Designing a small binder for a YbaB/EbfC protein

The target is a YbaB/EbfC family DNA-binding protein from Mycobacteriales, and the starting design is a 72-residue helical minibinder.

Target: MTEPAHFAGAAVSRSGLISVETTETGLPLSISVDPSELGRDPEQLARDIVRLCRQAANRAKLMRRAALTEVGVGEDIMKRLGLPTADAVALQEAAEEDEIGYDPGSWLRTAYE

Starting design: QITKKNILRIIYALIAELLDWLSGLSSEEKDQMLEEFQEEANKLSDDKKEELIPIFVKKFQKLFEKIKKKKK

Predicted structure:
């Protein structure tokens, strides 16, 4: 069941040292990690890779959304298909970058927001 | 120094995070994938350690093909 147009998304870490490509569901098609990153804490590196896979998957879904818009598919059907809007993806990406940047406040995350 | 063991630790952490995120796989299915990956990884010499990530990606893709078949 891969004959329909498969949209692949890509994401790269802020440093450019980690890059991924995934399908719309986040299935990794490639994972590239610069050797300098391989000495990091394995769990932190894995979380960074997963964050990038999530971002890549969402970007692939935006490509499918754009393709469906081009052929006239309405917003109600896109919502039922589970395709996020560009605004929703941007919000999720910003939230994920805050997770990376909250190491100083990671213990404050147990406070409810 | 980057070793085969270091890359395997990264891959095992990645397997745990990716499977939880991408699917509702049972613990047994995750354990089976880990065993199959470990079998293939154990056959690699340390001088081929850079092949580990591509092997993992291939095994992961194969697991999702099985999932698609089960839902059919």
């Amino acid at each position: 069941m891969t004959e329909p147009a498969h949209f692949a998304g890509a994401a790269v870490s802020r440093s450019g040292l980690i890059s991924v490509e995934t399908t719309e569901t986040g299935l990794p098609l490639s994972i590239s990690v610069d050797p300098s990153e391989l000495g990091r804490d394995p769990e932190q590196l894995a979380r960074d890779i997963v964050r990038l896979c999530r971002q890549a998957a969402n970007r692939a879904k935006l490509m499918r959304r754009a393709a469906l818009t081009e052929v006239g598919v309405g917003e109600d059907i896109m919502k039922r298909l589970g395709l996020p809007t560009a605004d929703a993806v941007a919000l999720q990406e910003a939230a994920e970058e805050d997770e990376i940047g909250y190491d100083p406040g990671s213990w404050l995350r147990t406070a409810y927001e | 120094q980057i070793t085969k063991k270091n890359i395997l630790r990264i891959i095992y952490a990645l397997i745990a995070e990716l499977l939880d995120w991408l699917s509702g796989l049972s613990s047994e299915e995750k354990d089976q994938m880990l065993e199959e990956f470990q079998e293939e990884a154990n056959k690699l010499s340390d001088d081929k350690k850079e092949e580990l990530i591509p092997i993992f990606v291939k095994k992961f893709q194969k697991l999702f093909e099985k999932i698609k078949k089960k839902k059919k």

The binder lays its first helix along the target's helical surface, from Leu38 to Arg54, while its third helix covers the loop and strand from Leu27 to Ile31. All structures and binding effects here are computed, not measured. The starting design is our first lead.

What happens if we change Gln61 to His? This third-helix glutamine rests on the target's Leu27 and hydrogen-bonds to the backbone of Pro28.

Prediction: The change is tolerated, with no clear gain, and the lead stays. Histidine keeps the hydrogen bond, which may be why little changes, and lies against Leu27, Pro28 and Leu29.

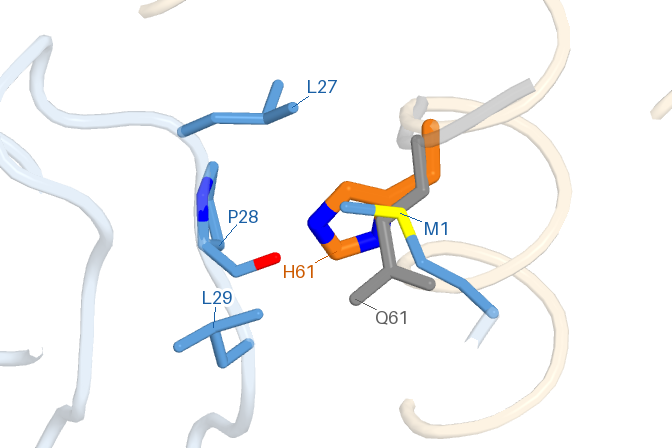
Gln61 to His beside the target's Leu27, Pro28 and Leu29, with the old side chain gray, the new one orange and target residues blue. Dashes in these pictures mark polar contacts in a single prediction; only those that persist from model to model count as bonds in the text.

What about Leu18 to Asp? This leucine in the first helix sits against the target's Val50.

Prediction: The design scores far below the current lead, and no reliable bound arrangement emerges. Burying a carboxylate against valine probably costs hydration that nothing repays.

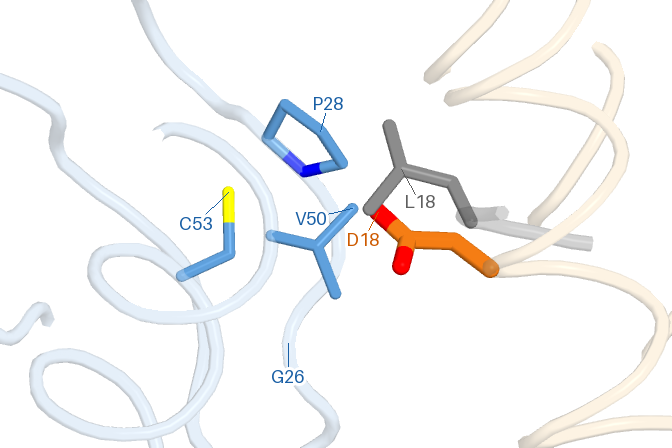
Leu18 to Asp, overlaid on the lead's pose, near the target's Pro28 and Val50.

How does Leu14 to Tyr fare? One turn earlier, this leucine nestles against the target's Ala46 and Ile49.

Prediction: Binding is severely impaired, and the binder cannot be placed with confidence. The long, polar-tipped ring is probably too much for this nonpolar space.

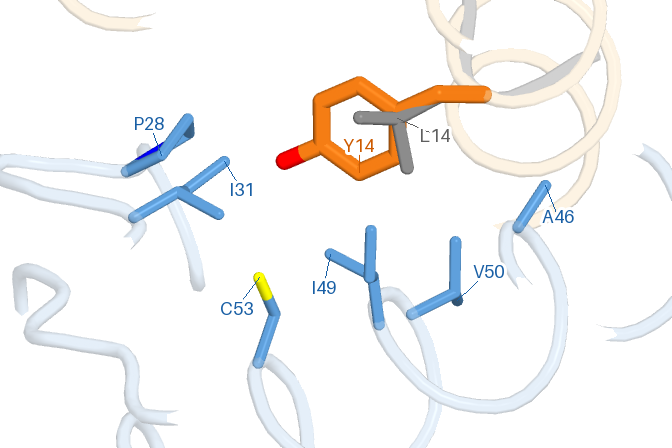
Leu14 to Tyr among the target's Ala46, Ile49 and Val50.

Suppose we change Val57 to Asn? From the third helix, the valine touches the target's strand residues Leu29 and Ile31.

Prediction: The effect is strongly negative, leaving no dependable model of the complex. Asparagine is similar in size, so its polarity is the likely problem.

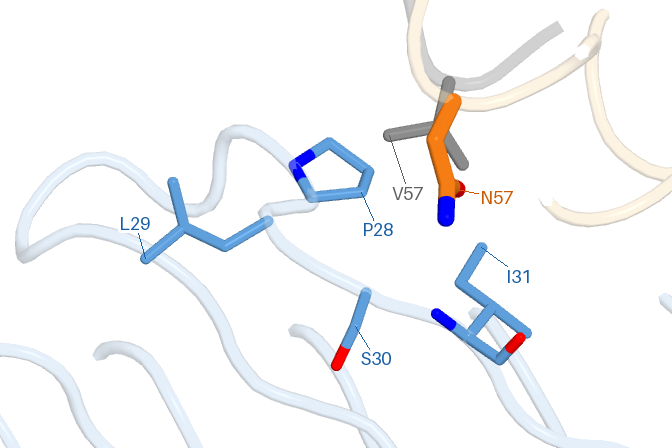
Val57 to Asn beside the target's Leu29 and Ile31.

What does Ile10 to Ala do? This first-helix isoleucine reaches the target's Leu38, Pro42 and Leu45.

Prediction: Predicted affinity is lower. Alanine retains only Pro42, and its methyl group probably leaves the hydrophobic patch underfilled.

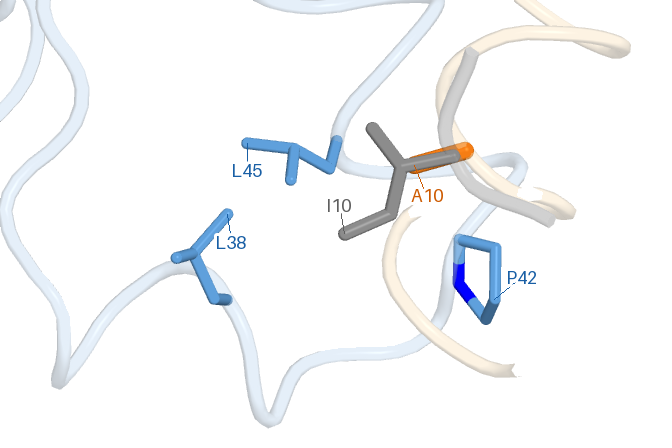
Ile10 to Ala facing the target's Leu38, Pro42 and Leu45.

And Trp21 to Glu? Late in the first helix, the tryptophan leans on the target's Gly26 and Arg54.

Prediction: Binding improves, and this design becomes the current lead. Glu21 touches Val50 and forms a salt bridge with Arg54, while the binder's Leu18 now meets Pro28 and its Leu22 meets Leu27. The charge pairing may help, as may the closer fit once the bulky ring is gone.

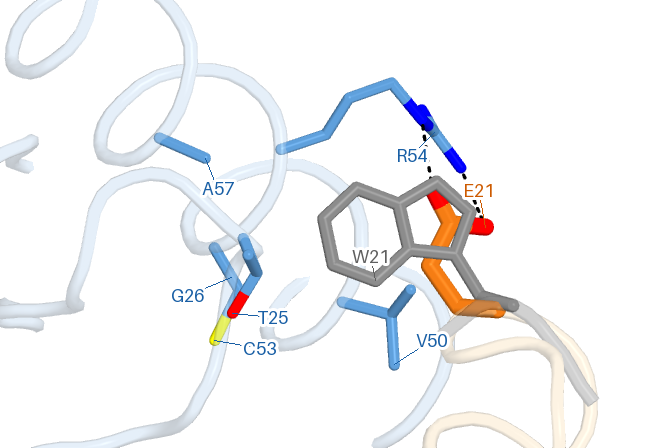
Trp21 to Glu near the target's Gly26, Val50 and Arg54.

With Glu21 in place, what about Ser23 to Gly? The serine lies in the loop after the first helix and has no lasting contact with the target.

Prediction: The change is advantageous and is carried forward. Glycine makes no steady contact either, so the interface does not explain the gain. Its backbone freedom might suit the turn out of the helix.

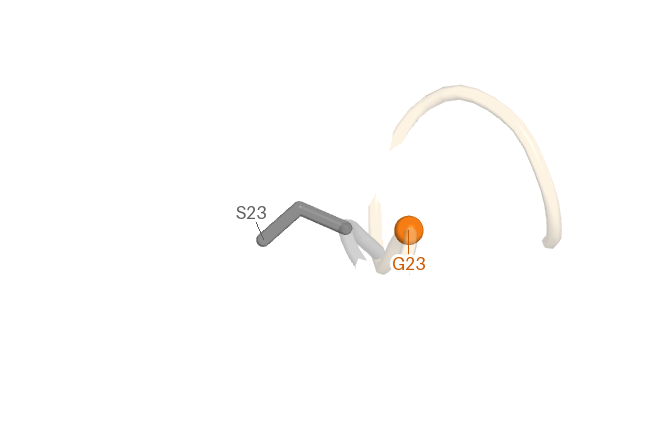
Ser23 to Gly, with no target residue near enough to draw.

What follows from Val57 to Trp? In the current lead, the valine contacts the target's Pro28, Leu29 and Ile31.

Prediction: The design scores far lower. Tryptophan keeps Pro28 and Ile31 but loses Leu29. The binder's Ile7 also leaves Leu38, Ile53 leaves Ile31, and Gln61 loses a hydrogen bond to the Leu29 backbone, suggesting that the ring wedges the surfaces apart.

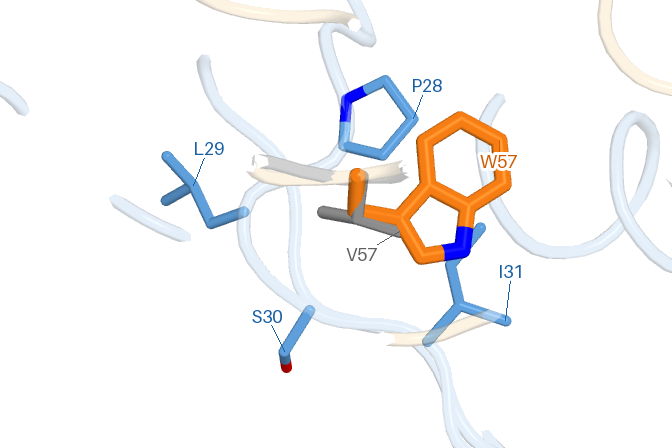
Val57 to Trp against the target's Pro28, Leu29 and Ile31.

What if we change Glu21 to Arg? The glutamate touches the target's Val50 and pairs with Arg54.

Prediction: The change is tolerated, scoring about level, so Glu21 stays. Arginine keeps Val50 and engages the target's C-terminal stretch, touching Trp107, pairing with Asp103 and making a backbone hydrogen bond with Leu108. These gains may offset the lost Arg54 bridge and the contacts that the binder's Leu18 and Leu22 lose with the target's loop.

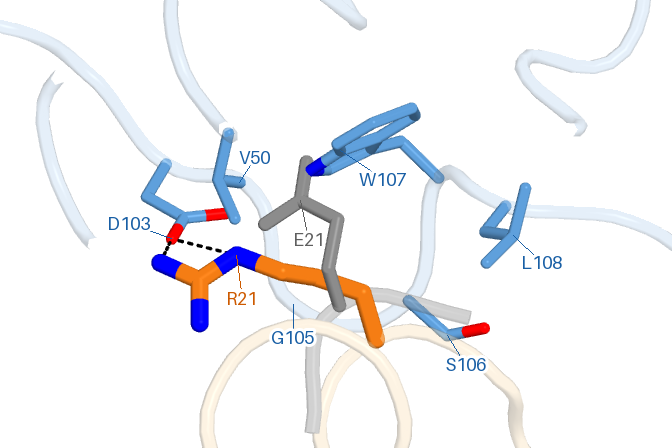
Glu21 to Arg, with the earlier binder overlaid on the new pose, near the target's Val50, Asp103, Trp107 and Leu108.

How do Ile10 to Asp, Ala13 to Met and Glu17 to Phe fare together? Along the first helix, Ile10 covers the target's Leu38, Pro42 and Leu45, Ala13 meets Glu43, and Glu17 lies against Ala46, Arg47 and Val50.

Prediction: The combination is highly damaging, and no credible pose is found. A charge in the hydrophobic patch at position 10 is a plausible cause, but the changes cannot be separated.

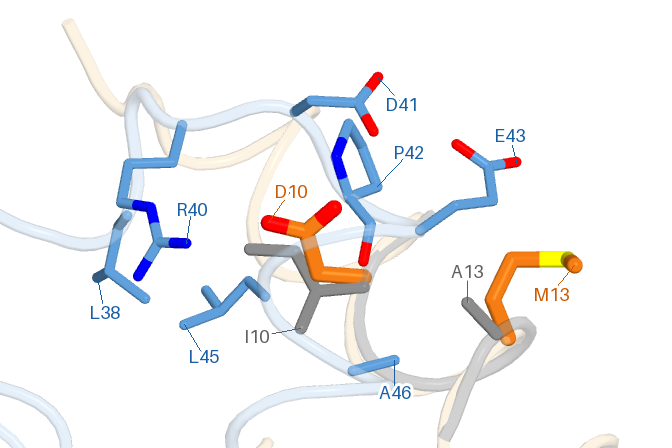
Ile10 to Asp and Ala13 to Met, overlaid on the lead's pose, near the target's Leu38, Pro42, Glu43 and Leu45.

What about Ala13 to Pro, Lys66 to Arg and Lys72 to Gln? Ala13 rests on the target's Glu43, while neither lysine, near the binder's C terminus, steadily touches the target.

Prediction: Predicted affinity is much lower. Pro13 only grazes Ala46, the binder's Glu17 loses Arg47, and the other new residues stay off the interface. Proline distorting the helix is the likeliest explanation, though it is not tested alone.

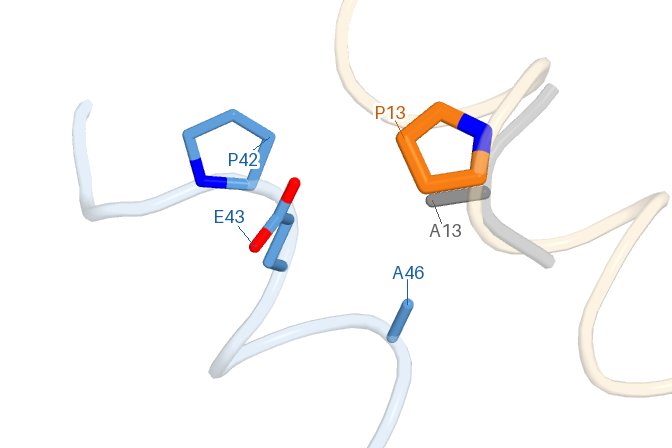
Ala13 to Pro near the target's Pro42, Glu43 and Ala46.

What does Ile53 to Pro do? This third-helix isoleucine lies on the target's Ile31 and Val33.

Prediction: The effect is strongly negative, with no trustworthy placement of the binder. Proline offers less hydrophobic reach and lacks the backbone NH used in helical hydrogen bonding, so both packing and helix may suffer.

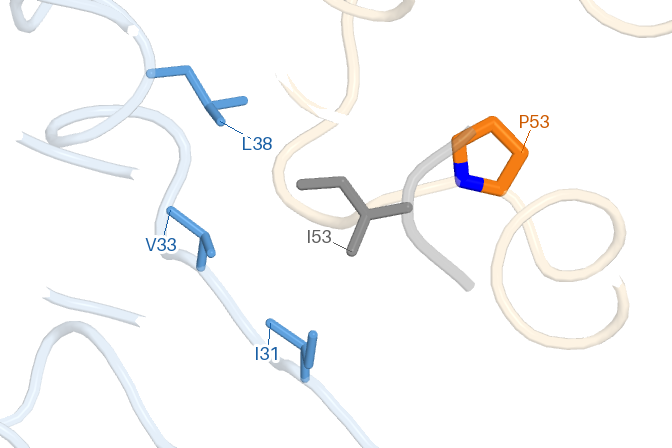
Ile53 to Pro, overlaid on the lead's pose, beside the target's Ile31 and Val33.

Suppose we combine Ile10 to Val, Leu19 to Ala and Leu63 to Ser? Ile10 touches the target's Leu38, Pro42 and Leu45, while the leucines, in the first and third helices, make no steady target contact.

Prediction: The design scores above the current lead and replaces it. Val10 holds Pro42 and, unlike alanine, Leu45, while Ala19 and Ser63 remain off the interface. The binder's Glu17 loses Val50, and Gln61 loses its bond to the Leu29 backbone. The contacts do not explain the gain, and no single change can take the credit.

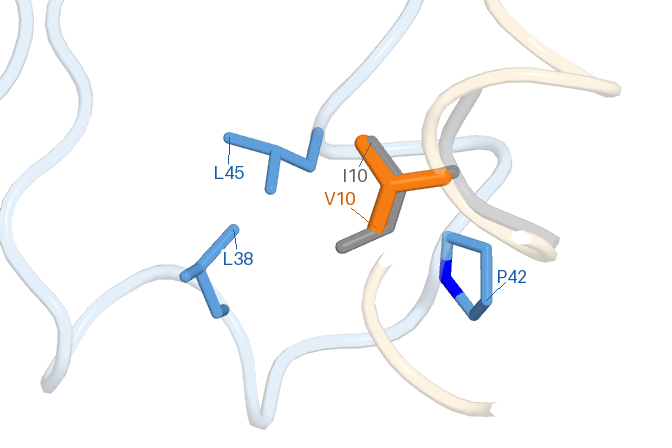
Ile10 to Val facing the target's Leu38, Pro42 and Leu45.

How about Glu21 to Gln, Ile53 to Tyr and Glu65 to Asp? Glu21 touches the target's Val50 and pairs with Arg54, Ile53 covers Ile31 and Val33, and Glu65, in the third helix, just brushes Leu27.

Prediction: Binding is badly impaired, and the complex cannot be modelled reliably. Tyrosine may crowd the strand, and glutamine cannot form a salt bridge, but each one's share is unknown.

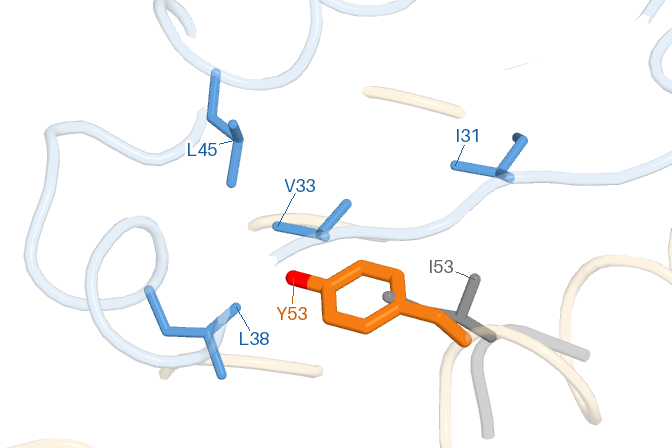
Ile53 to Tyr near the target's Ile31, Val33 and Leu38.

What comes of Leu18 to Lys, Leu22 to Phe and Val57 to Ile? Leu18 meets the target's Pro28 and Val50, Leu22 meets Gly26 and Leu27, and Val57 meets Leu29 and Ile31.

Prediction: The design falls far below the current lead and yields no convincing pose. A buried charge, added bulk or both could be responsible.

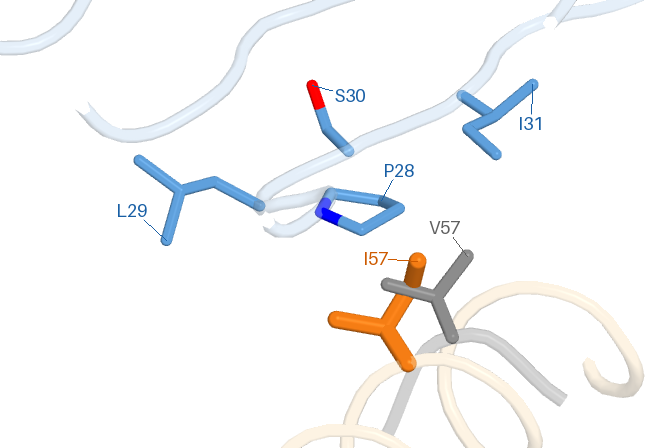
Val57 to Ile beside the target's Leu29 and Ile31.

And Leu18 to Lys alone, replacing the leucine between the target's Pro28 and Val50?

Prediction: The change is severely damaging, again without a reliable pose. It suffices to account for the preceding result, leaving Phe22 and Ile57 unjudged. Together with Asp18, it suggests that this nonpolar spot rejects either charge.

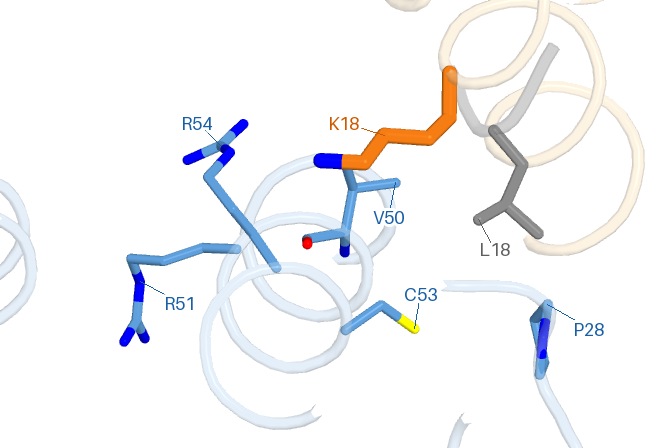
Leu18 to Lys, overlaid on the lead's pose, near the target's Pro28, Val50 and Arg54.

The best design overall carries Ile10 to Val, Leu19 to Ala, Trp21 to Glu, Ser23 to Gly and Leu63 to Ser. Its predicted binding is far better than the starting design's, and its interface is modelled with confidence.

Final design: QITKKNILRVIYALIAELADELGGLSSEEKDQMLEEFQEEANKLSDDKKEELIPIFVKKFQKSFEKIKKKKK

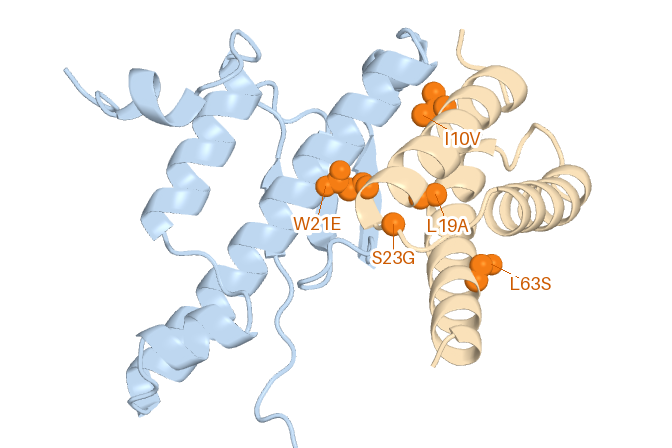
The final complex, with the target pale blue, the binder pale orange and the changed side chains as orange spheres.

So what does this target want? The predictions favor a hydrophobic core of modest side chains: binder Val10 on the target's Pro42 and Leu45, Leu14 on Ala46 and Ile49, Leu18 between Pro28 and Val50, and Ile53 and Val57 along the strand from Leu29 to Val33. Binder Leu22, Phe60 and Phe64 cover the target's Leu27, though none is varied alone, and position 61 accepts glutamine or histidine bonding to the Pro28 backbone.

At the rim, the predictions favor charge pairing, with binder Glu17 meeting Arg47 and Glu21 meeting Arg54, although Arg21 does about as well with other partners. They also favor glycine at 23. They argue against charge at 18, asparagine at 57, large rings at 14 or 57, trimming 10 to alanine, and proline in the contacting helices.